# Mutations in a minibinder designed against SarZ

The target was the HTH-type transcriptional regulator SarZ from Bacillales.

Target sequence: MVLTSNTKQISESFIRLIPLFYSKLNKSVTKNTPIPKPSGLTHLQFHILEELFYTKDGVSLTQLAQNISISKQQLTPLIKKLEEKDYVIKVQDTNDKRFVKIMLTEKGKNTVIKRLDEFHHLFCNWISKLNEDDLFDLDYAINKIIRILEKLD

Starting binder sequence: MSTEELAKKYLKKQEKEYKKFIKENGKDGWFTRLNYLQAMYLLALFAGDKKKAKKLKKEAYEV

A model of the two together, with the target as the first chain:
Amino acid sequence: MVLTSNTKQISESFIRLIPLFYSKLNKSVTKNTPIPKPSGLTHLQFHILEELFYTKDGVSLTQLAQNISISKQQLTPLIKKLEEKDYVIKVQDTNDKRFVKIMLTEKGKNTVIKRLDEFHHLFCNWISKLNEDDLFDLDYAINKIIRILEKLD
Amino acid sequence: MSTEELAKKYLKKQEKEYKKFIKENGKDGWFTRLNYLQAMYLLALFAGDKKKAKKLKKEAYEV
């Protein structure tokens, strides 16, 4: 395994990109309408909803804890609170009644969709200040990054 | 300068800005707080500081 000057330069560019992106995004928020916090959920609770949204078919409590890298002991009370607020439900697996899956309710799905829409509006407003050439370059760069990352395992 | 040293420099700068933001705003501005914590989390990972990265991830989760 050999580190080349190209890989080192790319890593350094990414390290510079991190604070640049978040700093510019934060400046955009402070100049514009504040983003409302959805339903009083913590970031961890919302992350749980996002994970369930992308899995689509639900997952066991054990698999969910593994997917978001927290203990089952920490996850259990969070799921209880989310269930009490009607964001998730527990459903028996149709093939094996011993297994219970955690799934989003329609309220849970809509909460994730609304948050994604709010970010999309924020992002669109933020980049709308760019001229046409910069928008073209940004689109090209993002899609090229995506294609390259898809080649990695 | 190594990539870890570069990440440490950016992390220190972000921590200063975060502390100033908290001093001026407290817990107001949840999205801005979360963005600071997430940026610092990633920089801590690149800096090789796993303990700080774990602490920052936990703090971000509690936002």

All structures and effects reported here were computed with a structural model and, although plausible, have not been verified by experiment.

## Round 1

The starting design, the first reference, was mutated from Y to N at position 10 and A to L at position 39. Y10, in binder helix 1, had packed against target R16 and P19, and A39, in helix 2, against target Y22. Computed binding went down. N10 kept only P19, L39 reached target I18, P19 and Y22, and binder A7 and Q14 lost their packing. The larger leucine may have displaced helix 1, although the two mutations were not separated.

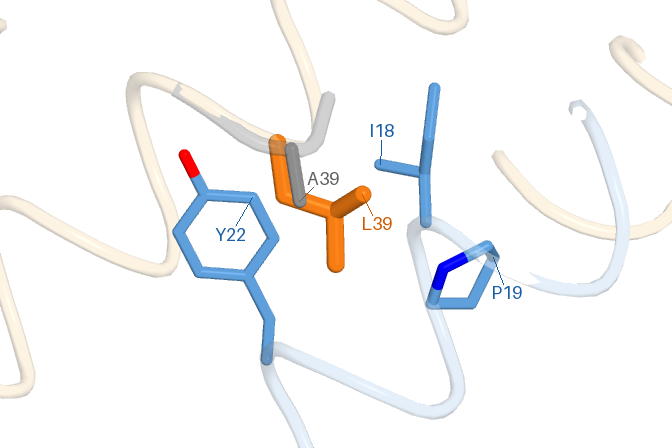
A to L at position 39 beside target I18, P19 and Y22, with the old side chain gray, the new one orange and target residues blue. In every panel, a dashed line is a polar contact in that particular model; a bond that most other predictions lack is treated as absent in the text.

## Round 2

Binder Y10, lying against target R16 and P19, was changed alone, from Y to F. The mutation was predicted to be neutral and was not kept. F10 packed against the same residues, suggesting that the hydroxyl contributed little.

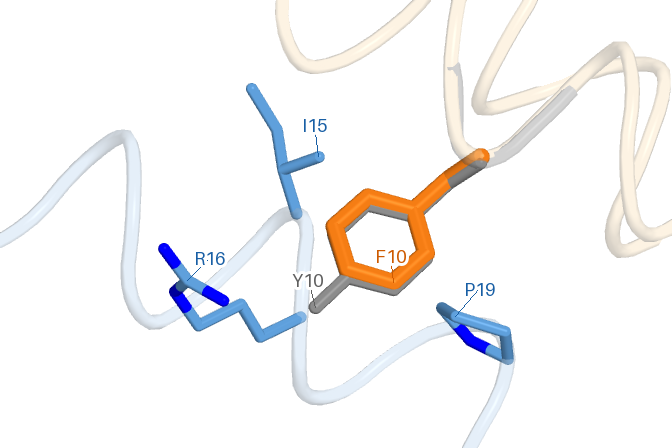
Y to F at position 10, with target I15, R16 and P19.

## Round 3

The same ring over target R16 and P19 was replaced by an amide, Y to Q at position 10. Computed binding was essentially unchanged, and the reference stood. Q10 only grazed target I15 and P19, so aromatic packing here appeared dispensable.

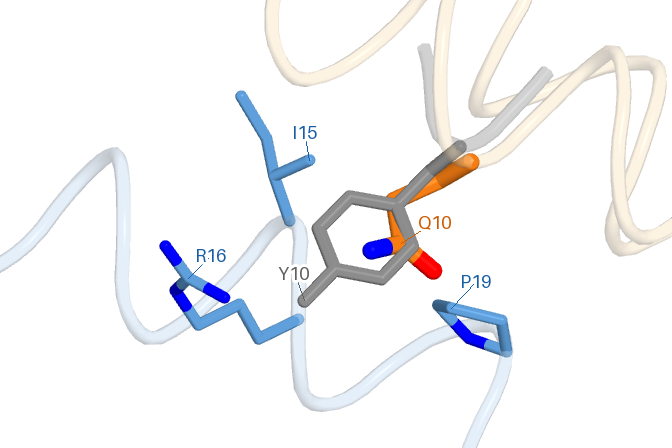
Y to Q at position 10, with target I15, R16 and P19.

## Round 4

This round combined T to R at position 32 with V to L at position 63. Binder T32, in helix 2, had touched target N26, while the C-terminal V63 had hydrogen-bonded through its backbone to target K37 and H43. The pair was predicted to be neutral and was dropped. R32 added a backbone hydrogen bond to N26 without evident benefit. L63 retained the valine's bonds, as expected of main-chain interactions.

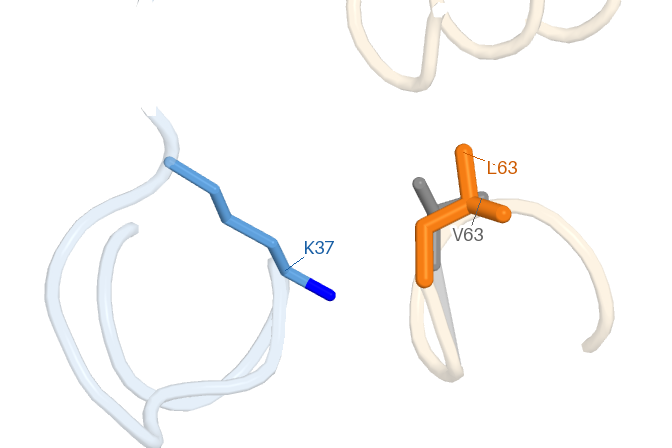
V to L at position 63, with target K37.

## Round 5

The mutations were L to A at position 6 and K to P at position 57. Binder L6, in helix 1, had packed against target E12 and I15, whereas K57, in helix 3, had only brushed target I68 and S69. Together they were predicted to be deleterious. A6 scarcely reached I15, and P57 made no persistent contact. Lost packing, distortion of helix 3 by proline, or both could have been responsible.

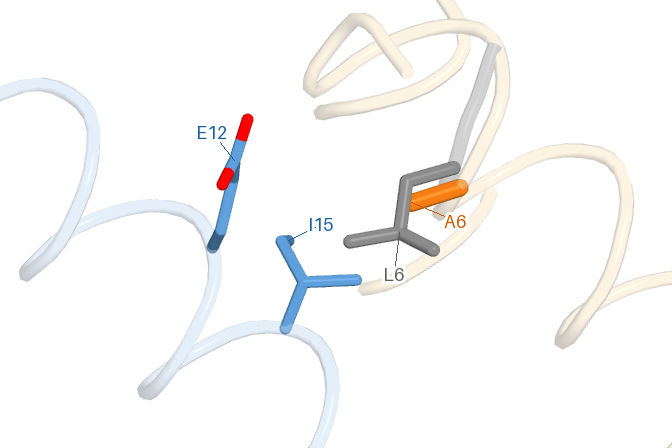
L to A at position 6, with target E12 and I15.

## Round 6

Near the start of helix 1, where binder T3 rested on target I15, the mutation was T to R. Computed binding went down. R3 still touched I15, but binder L43 lost its packing against target I18. The long, charged side chain may have shifted the binder on this hydrophobic patch.

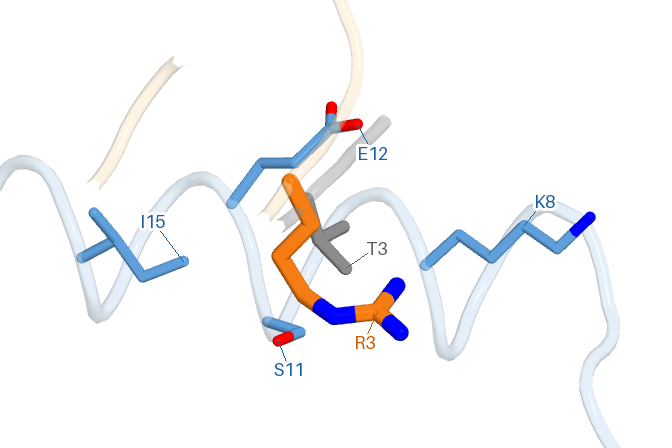
T to R at position 3, with target K8, S11, E12 and I15.

## Round 7

Binder T32, which packed against target N26, was changed from T to I. This was predicted to be beneficial, and the variant became the reference. I32 also packed against N26, so the contacts did not explain the gain. Isoleucine keeps threonine's branched shape while adding nonpolar surface, which may have suited the site near target V29.

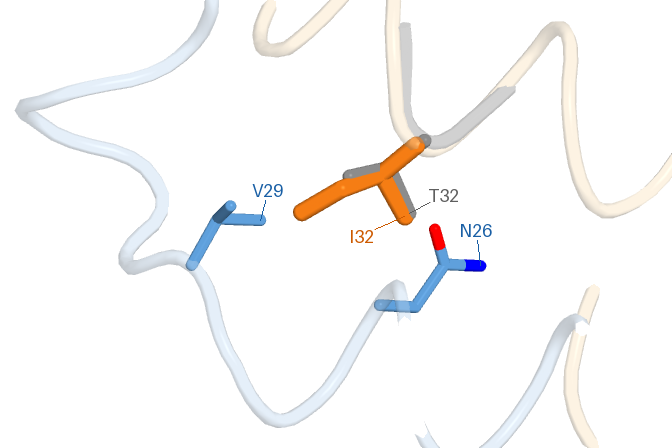
T to I at position 32, with target N26 and V29.

## Round 8

The small binder residue facing target Y22 was mutated from A to D at position 39. The predicted effect was neutral, leaving the reference unchanged. D39 contacted target I18, P19 and Y22. Its short side chain apparently fitted, with the added contact perhaps offsetting the cost of a charge in nonpolar surroundings.

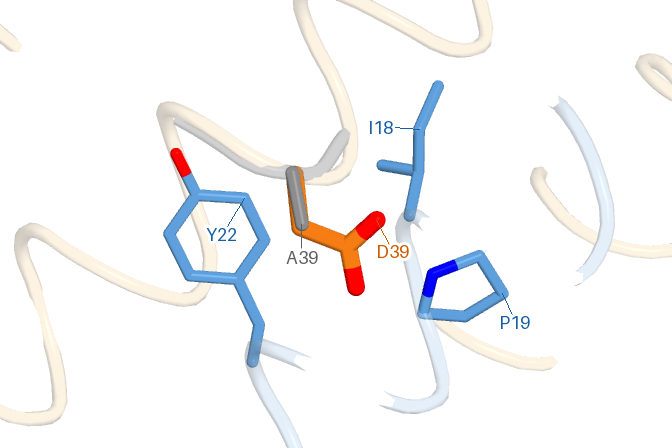
A to D at position 39, with target I18, P19 and Y22.

## Round 9

In helix 2, binder L42 had packed against target I18 and was changed from L to F. Computed binding held steady, and the mutation was not retained. F42 likewise touched I18, suggesting that the ring fitted but added nothing.

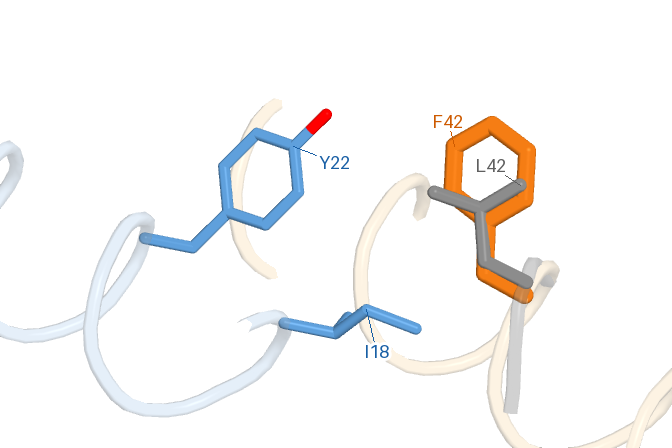
L to F at position 42, with target I18 and Y22.

## Round 10

L to K at position 6 was paired with Y to F at position 10. Binder L6 had contacted target E12 and I15, and Y10 target R16 and P19. The combination was predicted to be neutral and was set aside. K6 left I15 but formed a salt bridge with E12, while F10 added I15 to the tyrosine's contacts. These gains may have balanced the loss of the leucine.

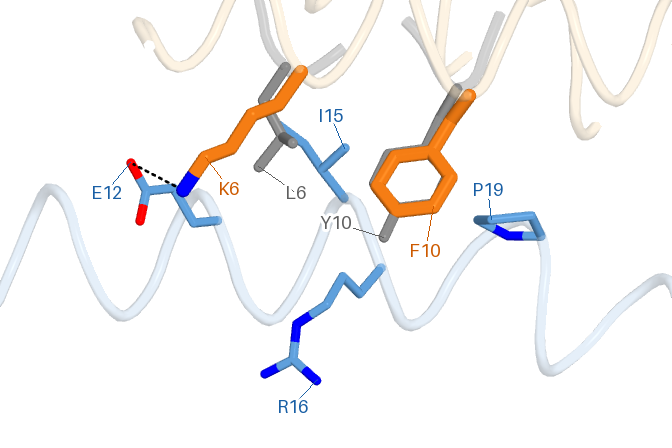
L to K at position 6 and Y to F at position 10, with target E12, I15, R16 and P19.

## Round 11

Binder A39, against target Y22, was next mutated from A to F. Computed binding went down sharply. F39 touched target I18, P19 and Y22, but binder A7, Q14 and N35 lost their packing against target I15, P19 and N26, respectively. The ring probably wedged the surfaces apart. A size limit would also fit the tolerated aspartate and the decline in round 1, where leucine accompanied the same losses at A7 and Q14.

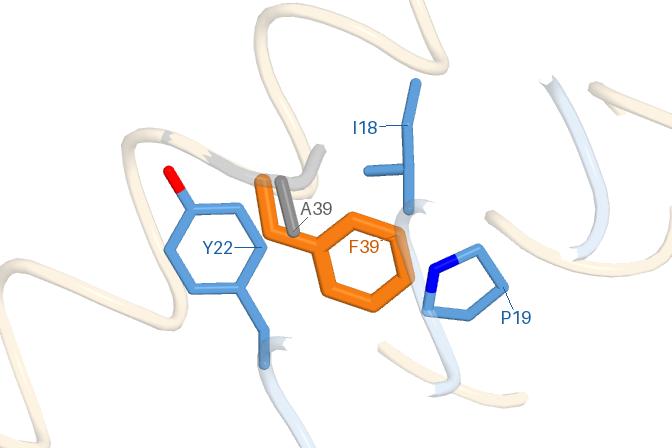
A to F at position 39, with target I18, P19 and Y22.

## Round 12

The mutation was N to M at position 35, in helix 2. Binder N35 had packed against target Y22 and N26 and hydrogen-bonded to the latter. The change was predicted to be deleterious. M35 kept the packing and reached target L25, but lost the hydrogen bond, which was probably worth more than the extra nonpolar contact.

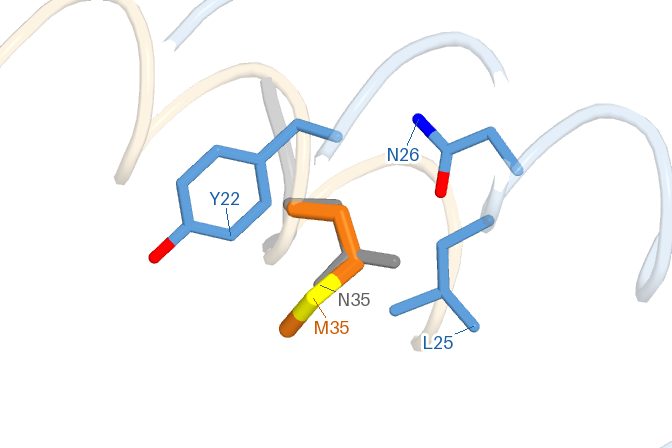
N to M at position 35, with target Y22, L25 and N26.

## Round 13

Helix 2 received F to Q at position 31 and L to Q at position 42. Binder F31 had nestled among target L25, V29, I35 and L122, and L42 had rested on target I18. Computed binding went down. Q31 made only glancing contact with target N26 and R115, binder W30 lost its packing on target I35, and Q42 still touched I18. Vacating the hydrophobic pocket was a likely cause, although a polar residue at position 42 may also have contributed.

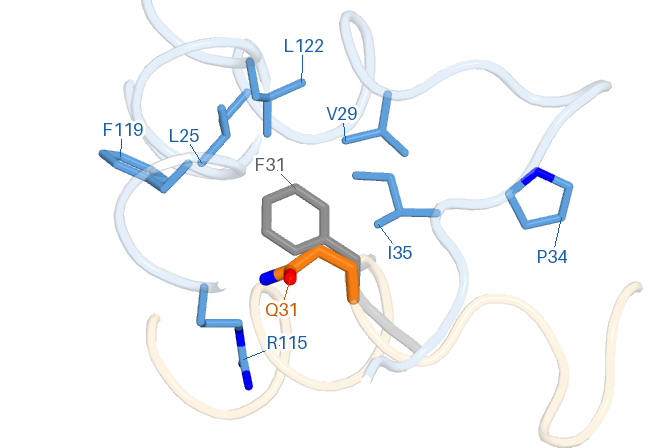
F to Q at position 31, with target residues including L25, V29, I35 and L122.

## Round 14

Y to D at position 61 was combined with V to L at position 63. Binder Y61, in helix 3, had packed against target H43, L44, H47 and I70 and hydrogen-bonded to the backbones of L44 and I68. Binder V63 had made a backbone hydrogen bond to target K37. The pair was predicted to be neutral and was not adopted. D61 packed only against L44, but its main chain bonded to both H43 and L44, while L63 bonded to K37 and H43. Backbone pairing may have compensated for the missing ring.

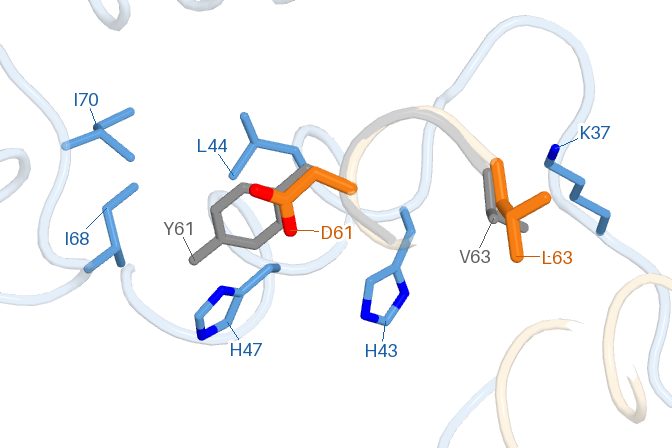
Y to D at position 61 and V to L at position 63, with target K37, H43, L44, H47, I68 and I70.

## Round 15

The mutations were G to L at position 29 and Y to H at position 61. Binder G29 lay in a loop without lasting target contact, and Y61 spanned target H43, L44, H47, I68 and I70. Computed binding stayed about the same, so the reference remained. L29 was also uninvolved, and H61 kept only its packing and backbone bond with L44. The tyrosine's wider contacts again appeared expendable.

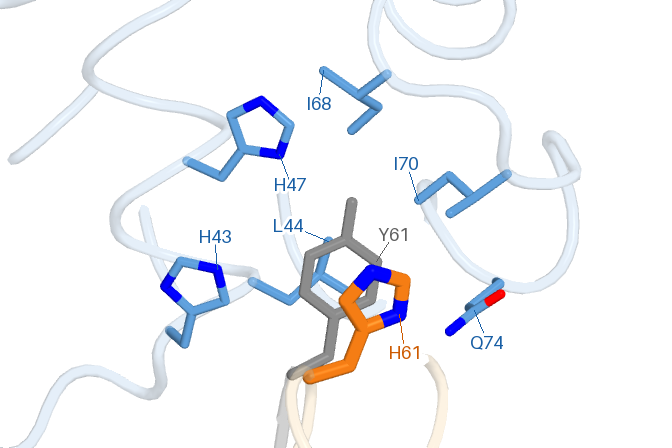
Y to H at position 61, with target residues including H43, L44, H47 and I70.

## Round 16

T to S at position 3 was made together with Y to D at position 61. Binder T3 had packed against target I15, and Y61 against target H43, L44, H47 and I70. The pair was predicted to be beneficial, and both mutations entered the reference. S3 lightly touched target K8, S11, E12 and I15. D61 packed against L44 and hydrogen-bonded through its backbone to target T42, H43 and L44, while binder W30 and F31 lost some contacts. A smaller residue at position 3 or better backbone pairing may have helped, but neither mutation was tested alone, and D61 had been part of a neutral pair in round 14.

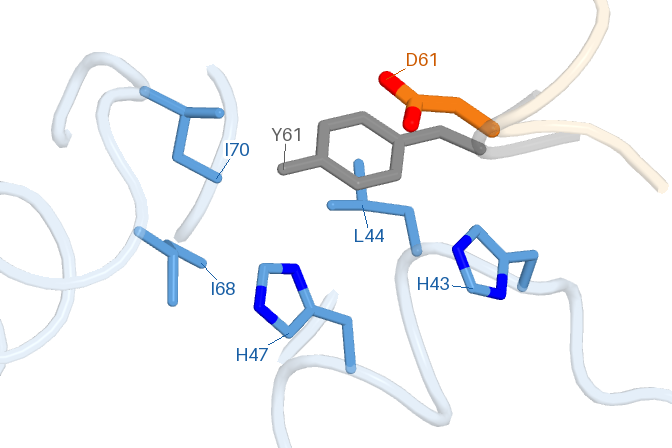
Y to D at position 61, with target H43, L44, H47, I68 and I70.

## Round 17

This round introduced F to R at position 46 and E to Y at position 62. Binder F46, in helix 2, had covered target F14, I15 and I18, while E62, in helix 3, had just grazed target T42. The variant was predicted to be strongly deleterious. R46 kept only I15, and Y62 remained peripheral. Binder A7 and L43 also lost packing, and I32 lost a backbone hydrogen bond to target N26. A charge on the hydrophobic patch was the likelier cause, though it was not isolated.

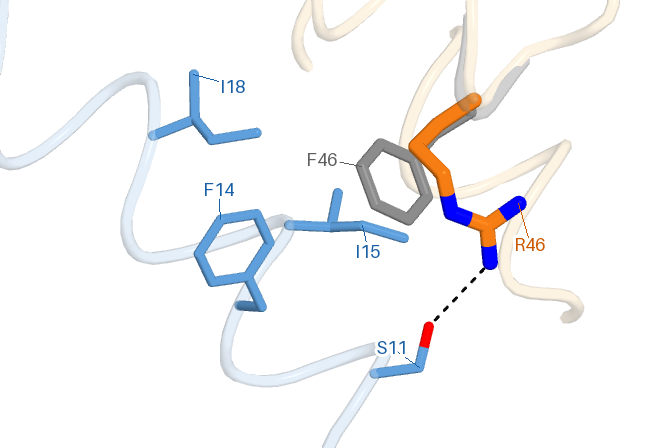
F to R at position 46, with target S11, F14, I15 and I18.

## Round 18

The mutations were A to S at position 7 and L to A at position 43. Binder A7, in helix 1, had packed against target I15, and L43, in helix 2, against target I18 and P19. Computed binding went down. S7 hardly touched I15, A43 had no stable contact, and binder Q14 lost P19. Both mutations reduced nonpolar coverage of the same target helix, and either could have accounted for the decline.

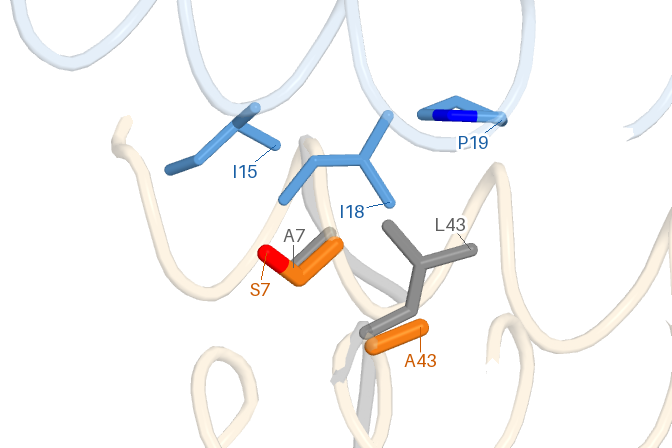
A to S at position 7 and L to A at position 43, with target I15, I18 and P19.

## Final design and interface preferences

The best design was the reference from round 16, carrying T to S at position 3, T to I at position 32 and Y to D at position 61. Its computed binding was far above that of the starting design, and its interface was predicted with confidence.

Final binder sequence: MSSEELAKKYLKKQEKEYKKFIKENGKDGWFIRLNYLQAMYLLALFAGDKKKAKKLKKEADEV

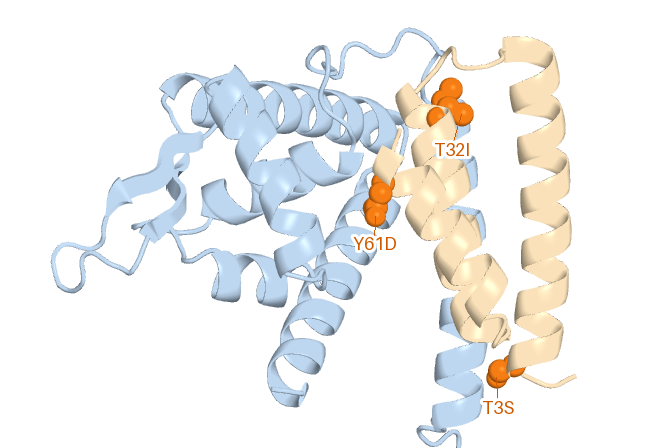
The final complex, with the target pale blue, the binder pale orange and side chains that differ from the start shown as orange spheres.

The predictions favored nonpolar coverage of two target regions. The helical face formed by F14, I15, I18 and P19 was covered by binder A7, L42, L43 and F46, and the pocket around target L25, V29 and I35 held binder F31. Variants that made these binder residues polar or smaller lost computed binding, although always through paired mutations. At binder position 32, isoleucine was preferred to threonine, and in the final model it packed against target N26, V29, T30 and K31.

The favored polar contacts were the hydrogen bond from binder N35 to target N26 and, apparently, backbone bonds from positions 61 and 63 to target K37 and T42 through L44, which tolerated several side chains. Binder position 10 accepted phenylalanine or glutamine, whereas position 39 needed to stay small. The predictions argued against a bulky residue at 39, arginine at 3 and methionine at 35, and probably against a charge at 46 or a proline within helix 3.